# A nanobody against a Flavobacteriaceae HPt domain

The target is a Flavobacteriaceae protein containing a histidine phosphotransfer (HPt) domain, and the sequence shown may cover only one domain. Its site is mostly helical, mixing nonpolar and charged side chains.

Target: MKEKPNLTYINALSGGDIEFEKKLINIIKKEFPIEKEIYFKNLKEKKYQEVAENVHKLKHKIIILGLENSYELAVTYENNLKEGSLDLKEDFQIILKSMTNFLNTL

Starting nanobody: QWQLVESGGGLVQAGGSLRLSCTASGFNFDLTSMGWYRQTAGNEREWVALITPDGIIIYADSVKGRFTISRDNAKNTVYLQMNSLKPEDTAVYYCTAVVLLTGRSSVRSYWGQGTPVTVSS

The two are predicted to dock like this:
Amino acid sequence: MKEKPNLTYINALSGGDIEFEKKLINIIKKEFPIEKEIYFKNLKEKKYQEVAENVHKLKHKIIILGLENSYELAVTYENNLKEGSLDLKEDFQIILKSMTNFLNTL
Amino acid sequence: QWQLVESGGGLVQAGGSLRLSCTASGFNFDLTSMGWYRQTAGNEREWVALITPDGIIIYADSVKGRFTISRDNAKNTVYLQMNSLKPEDTAVYYCTAVVLLTGRSSVRSYWGQGTPVTVSS
């Protein structure tokens, strides 16, 4: 069974406050697509140091959506990019797709 | 052993300012969201402000525009700058940390002991 995005972390942050939870989710829904777009643009242009910085930002949203193992993968991918390697790129992009689909259901 | 150490509370006149600090130890700060709750006598705790590791910030409507939360990752510290204080801001202010526990797939909230703030008219 693959790890799936969830709201456990966000629910703990909000402490049951529905308005606070909605505000946080809306911010994530606004920011994530922009961060994802910049990642793909830099990747297409082969700006691997910039891609590593994009992954650095994205991994924090990975953890907020409760994706513990995916966070560790993102850290490894970020380090690979700093060394000029694309190892784990396809796995990371599967994670981004999973997050996109999940956020669209909210 | 984890620890949350709060400081900066006290007595201040209405219209004044205070800066609360909370230093976290024993947490992976890169994975930790930090925030502030407050509680008045006879009421439930309410969120005041939250800041995530990637810099998402949420304020309660009652403090928006008057309070500012920030974090210094090098010092494992979160701050709450409280300006234009009103008597209704009188409360015990609690620092909170919310952590995803790696290896357990669980989330845990941690609380400081609280720092009293009194705003006199």

Numbering runs sequentially along each chain, with no antibody scheme. Initially, CDR1 and CDR3 cover the area around target Y9, I63, E68 and Y71, while CDR2 spans target F20, L24, I27 and H60. All structures and binding effects here come from computation, and none is measured.

## The CDR3 face

Round 1, T102->L + S109->R, is favored by the calculation. Binder T102 rests against target E68, and leucine also reaches I63 and Y71. Binder S109 only grazes target A12, whereas the longer arginine hydrogen-bonds to the backbone of A12 and L13. Although CDR1 loses some hydrogen bonding to target Y9, either gain could compensate. Both swaps enter the current lead.

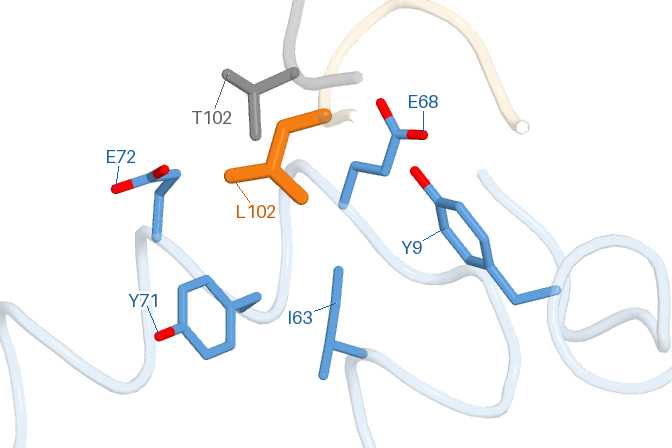
T102->L beside target I63, E68 and Y71, with the old side chain gray, the new one orange and target residues blue. The close-ups each come from a single predicted structure, whose polar contacts are dashed; only those that persist from model to model count as bonds in the text.

Round 2, L101->R + V107->I, leaves predicted affinity about unchanged. Isoleucine extends from target A12 to T8 and Y9, but position 101 loses its backbone hydrogen bond to Y9, and arginine finds no lasting partner. Neither swap is kept.

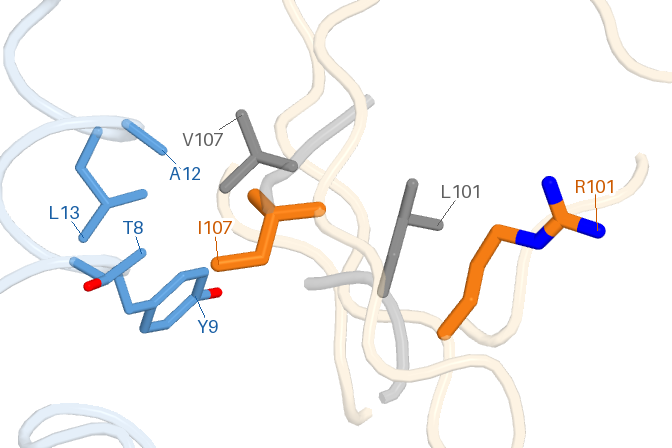
V107->I and L101->R with target T8, Y9, A12 and L13.

In round 3, D30->E + L100->I + V107->I ties with the current lead, which stays. Either acid at binder position 30 only skims the target, and I100 meets target Y9 and I63 as leucine does. Binder I107 adds contact with Y9 to no evident benefit.

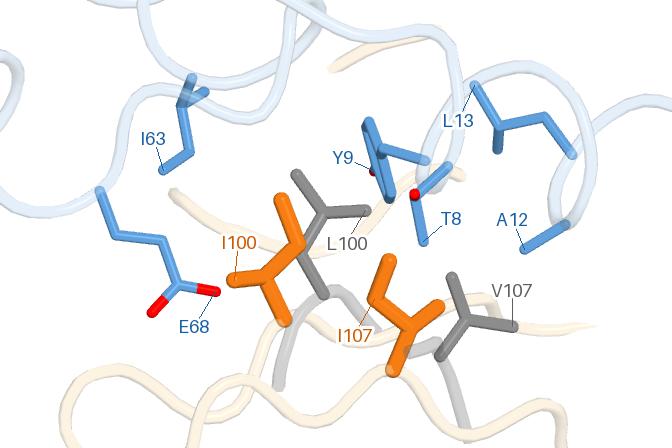
L100->I and V107->I near target Y9, A12 and I63.

## CDR2 and the patch around target Y71

The calculation strongly disfavors round 4, D54->Y + I56->N + L100->M. Tyrosine gives up the salt bridge to target K61. Asparagine trades nonpolar contact with target L24 for a hydrogen bond to E31, plausibly a poor exchange on a greasy surface. Methionine keeps leucine's partners and adds target I64. No swap can be blamed alone, and all are dropped.

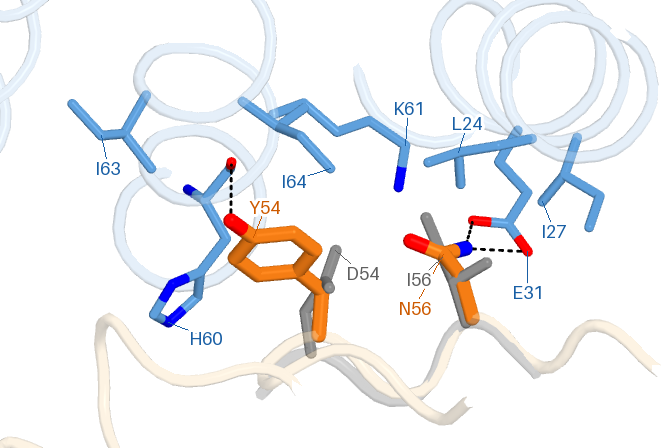
D54->Y and I56->N among target L24, I27, E31, H60 and K61.

Round 5, L50->R + L102->D + G103->M, is expected to reduce affinity sharply and is discarded. No reliable pose emerges, so the new contacts are unknown. In the current lead, binder L50 lies against target F20, while L102 and G103 meet E68. Placing a charge by the aromatic ring and an acid by the glutamate may both be costly.

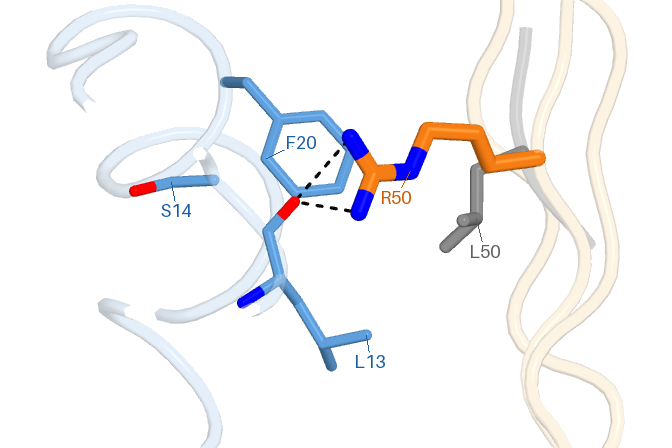
L50->R with target L13, S14 and F20.

Round 6 tries D30->E + L102->F + R109->T, with little predicted change. Phenylalanine adds target E72 to leucine's contacts, threonine loses the hydrogen bonds to the target backbone, and binder E30 remains peripheral. Gain and loss may cancel, and the current lead stands.

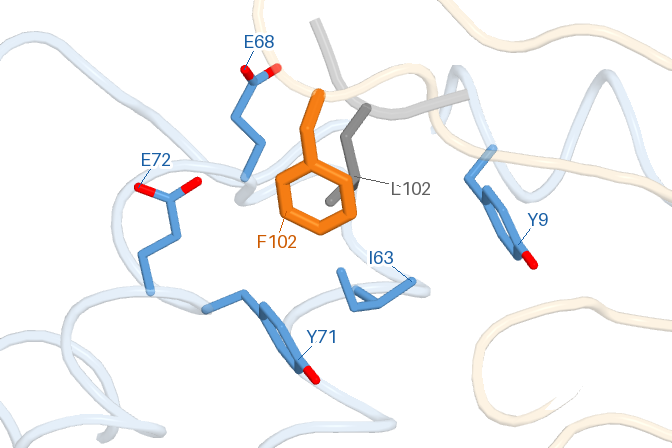
L102->F beside target I63, E68, Y71 and E72.

I58->Q + L102->S, in round 7, is heavily disfavored and set aside. The complex cannot be modelled with confidence. Binder I58 ordinarily nestles among target F20, K23, L24 and I27, so these polar swaps probably weaken nonpolar contact in separate parts of the site at once.

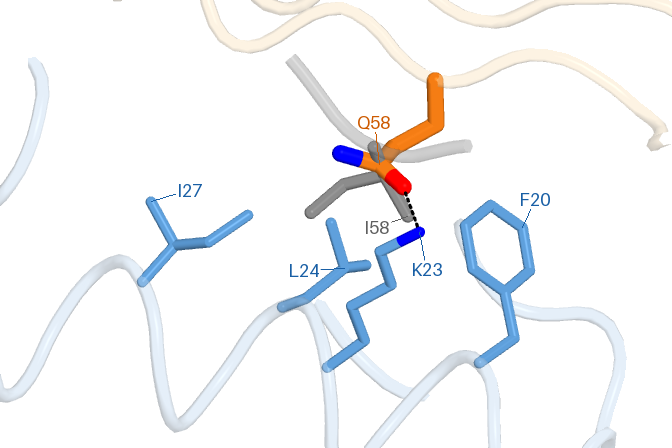
I58->Q with target F20, K23, L24 and I27.

The calculation is indifferent to round 8, D54->G + L100->I, which is not adopted. Isoleucine preserves the contacts with target Y9 and I63. Glycine removes the salt bridge to target K61, but also an acid close to target E31. That relief may offset the loss, and the bridge appears dispensable.

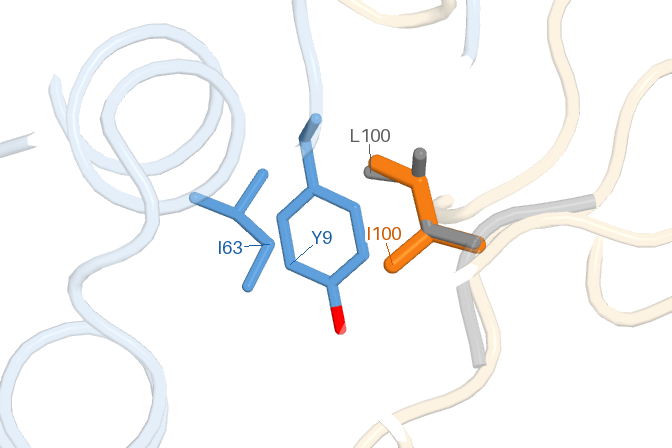
L100->I against target Y9 and I63.

## CDR1 and CDR3 along target Y9 and E68

Round 9, D30->N + L102->G + V107->I, is expected to reduce affinity and is dropped. Glycine forfeits leucine's contacts with target I63, E68 and Y71. This seems the likeliest cause, since binder position 30 is marginal before and after, and I107, here against target T8 and Y9, also appears in neutral rounds.

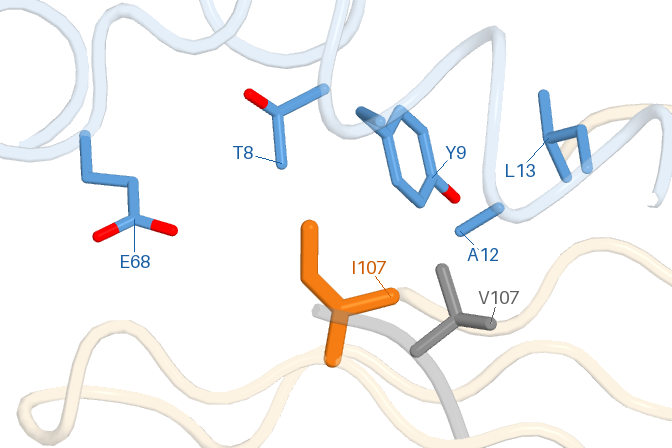
V107->I near target T8, Y9 and A12.

In round 10, L102->F + G103->R comes out level with the current lead. Phenylalanine again reaches target E72. Arginine retains the backbone hydrogen bond to target E68, adding salt bridges with E68 and E72 and a hydrogen bond to N69. The richer contacts do not explain the tie, though exposed charge pairs often gain little in water. Neither swap carries forward.

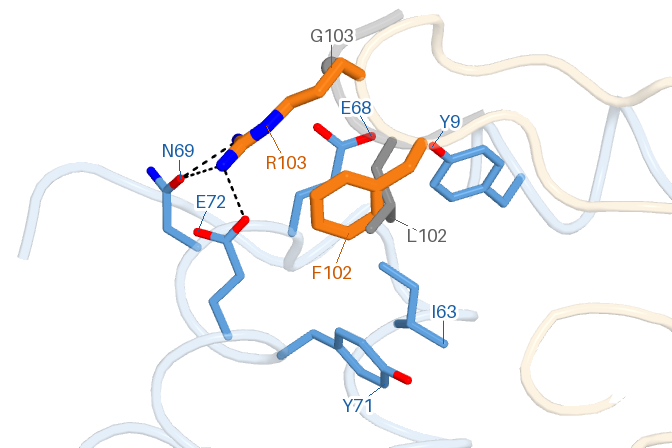
L102->F and G103->R beside target E68, N69, Y71 and E72.

Round 11, L31->N + V107->N, is disfavored by the calculation. Binder L31 leans on target Y71 and V107 on A12, whereas N31 merely brushes Y71 and N107 has no stable partner. Small polar amides seem ill suited to at least one of these spots, and the current lead remains.

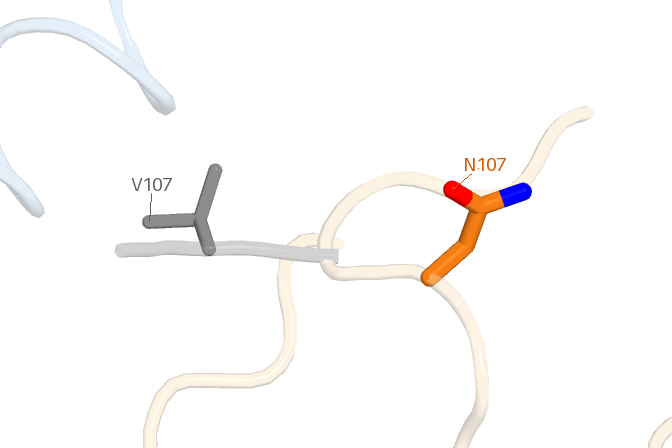
V107->N with the old binder overlaid on the new pose and no target residue near enough to draw.

## Across the loops, from target F20 to I64

Round 12, P53->L + L100->I + S106->E, makes no clear difference to predicted affinity and is not kept. Proline meets only target H60, while leucine also reaches Y9, I63 and I64. Binder I100 retains the existing contacts. Binder E106 sits at the fringe of target E68, where like charges might cancel a gain.

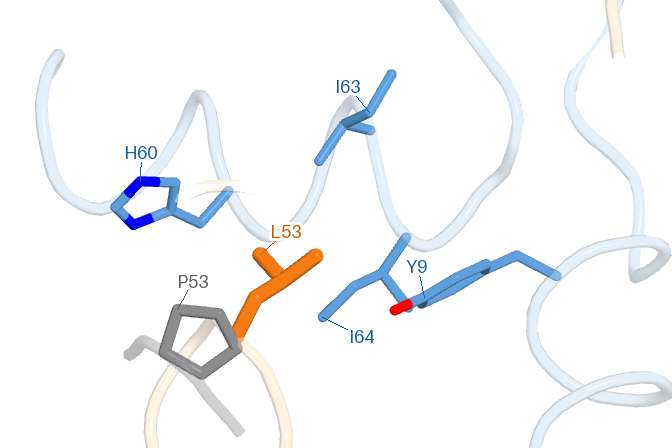
P53->L among target Y9, H60, I63 and I64.

For round 13, I58->L + L102->F, the prediction is essentially flat. Each new side chain touches the same target residues as its predecessor, suggesting that both spots accept more than one hydrophobic shape. The current lead is unchanged.

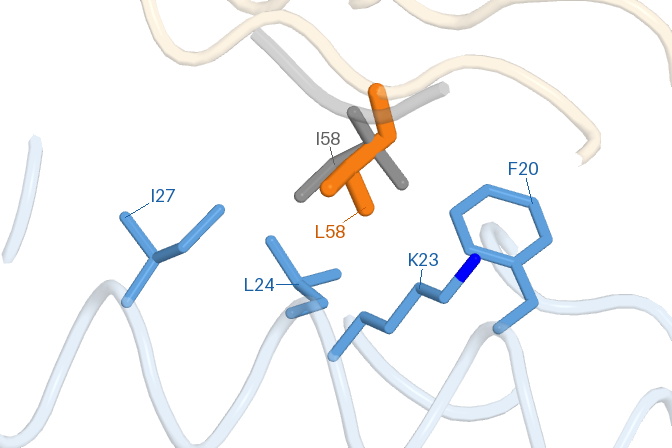
I58->L against target F20, K23, L24 and I27.

The calculation disfavors round 14, L31->P + Y59->K + R109->Y. Proline keeps contact with target Y71 and adds I63, and tyrosine preserves the hydrogen bonds to target A12 and L13. However, position 59 loses its backbone hydrogen bond to target K23, and binder L102 slips off I63. The contacts leave the cause unresolved, and the swaps are dropped.

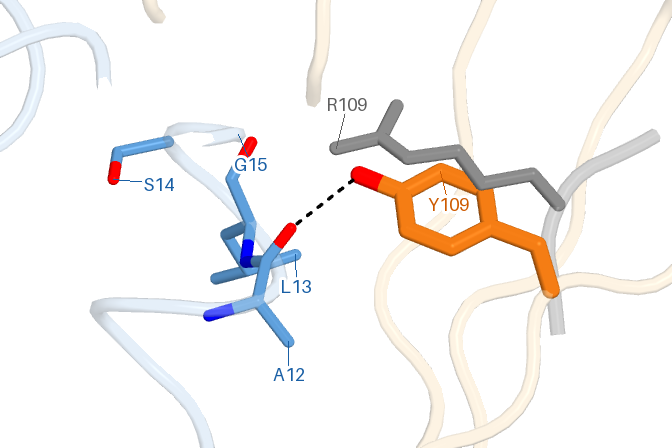
R109->Y beside target A12, L13, S14 and G15.

Round 15, P53->L + V99->P + L100->I, is expected to enhance affinity and becomes the current lead. Binder L53 again reaches beyond target H60 to Y9, I63 and I64, while I100 keeps Y9 and I63. Binder S33 and the V98 backbone regain hydrogen bonds to Y9. Like the valine it replaces, P99 makes little contact, but it may stiffen CDR3 in a useful shape. Round 12 shares the other swaps, so the difference could reflect adding P99, omitting E106, or both.

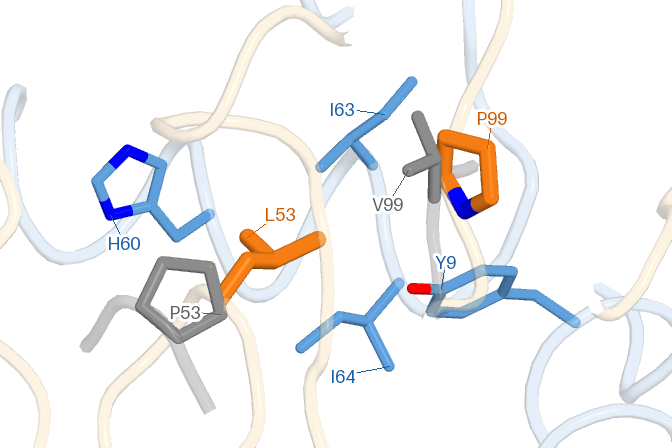
P53->L and V99->P with target Y9, H60, I63 and I64.

Against this new lead, round 16, S33->V + V98->Y + L102->R, is strongly disfavored and discarded. Valine loses serine's hydrogen bonds to target Y9, and binder Y98 keeps its backbone bond but no longer nestles against that ring. Arginine leaves target E68 and Y71 for a salt bridge with E72. Binder L53 also loses Y9, so disruption around that tyrosine plausibly contributes.

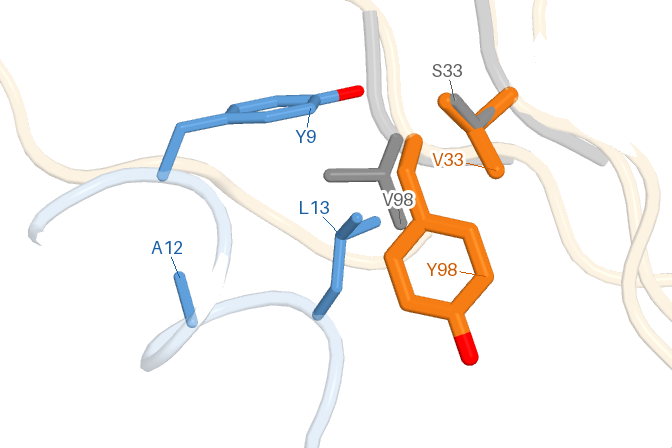
V98->Y and S33->V near target Y9, A12 and L13.

## The whole interface

The best design comes from round 15, and the calculation strongly favors it over the start. It carries P53->L + V99->P + L100->I + T102->L + S109->R.

Final nanobody: QWQLVESGGGLVQAGGSLRLSCTASGFNFDLTSMGWYRQTAGNEREWVALITLDGIIIYADSVKGRFTISRDNAKNTVYLQMNSLKPEDTAVYYCTAVPILLGRSSVRRYWGQGTPVTVSS

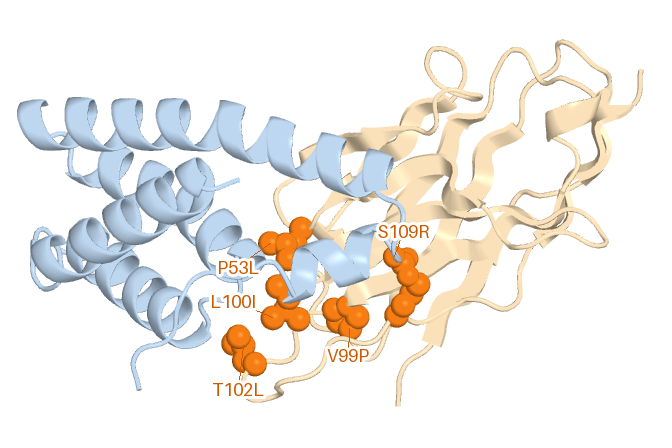
The final complex, with the target pale blue, the binder pale orange and side chains that differ from the start as orange spheres.

The predictions favor a binder that surrounds target Y9, with hydrogen bonds from a small S33 and the V98 backbone, and nonpolar contact from L53, I100 and V107, possibly supported by P99. They also favor hydrophobic side chains at binder 50, 56 and 58 over target F20, L24 and I27. Near target Y71, they prefer leucine at binder 31 and leucine or phenylalanine at 102. A long hydrogen-bond donor such as binder R109 suits the target backbone at A12 and L13.

Because the swaps come in groups, these preferences are inferences. The calculations argue against polar or charged replacements at the hydrophobic positions, against glycine at 102, and against giving up nonpolar contact for a salt bridge.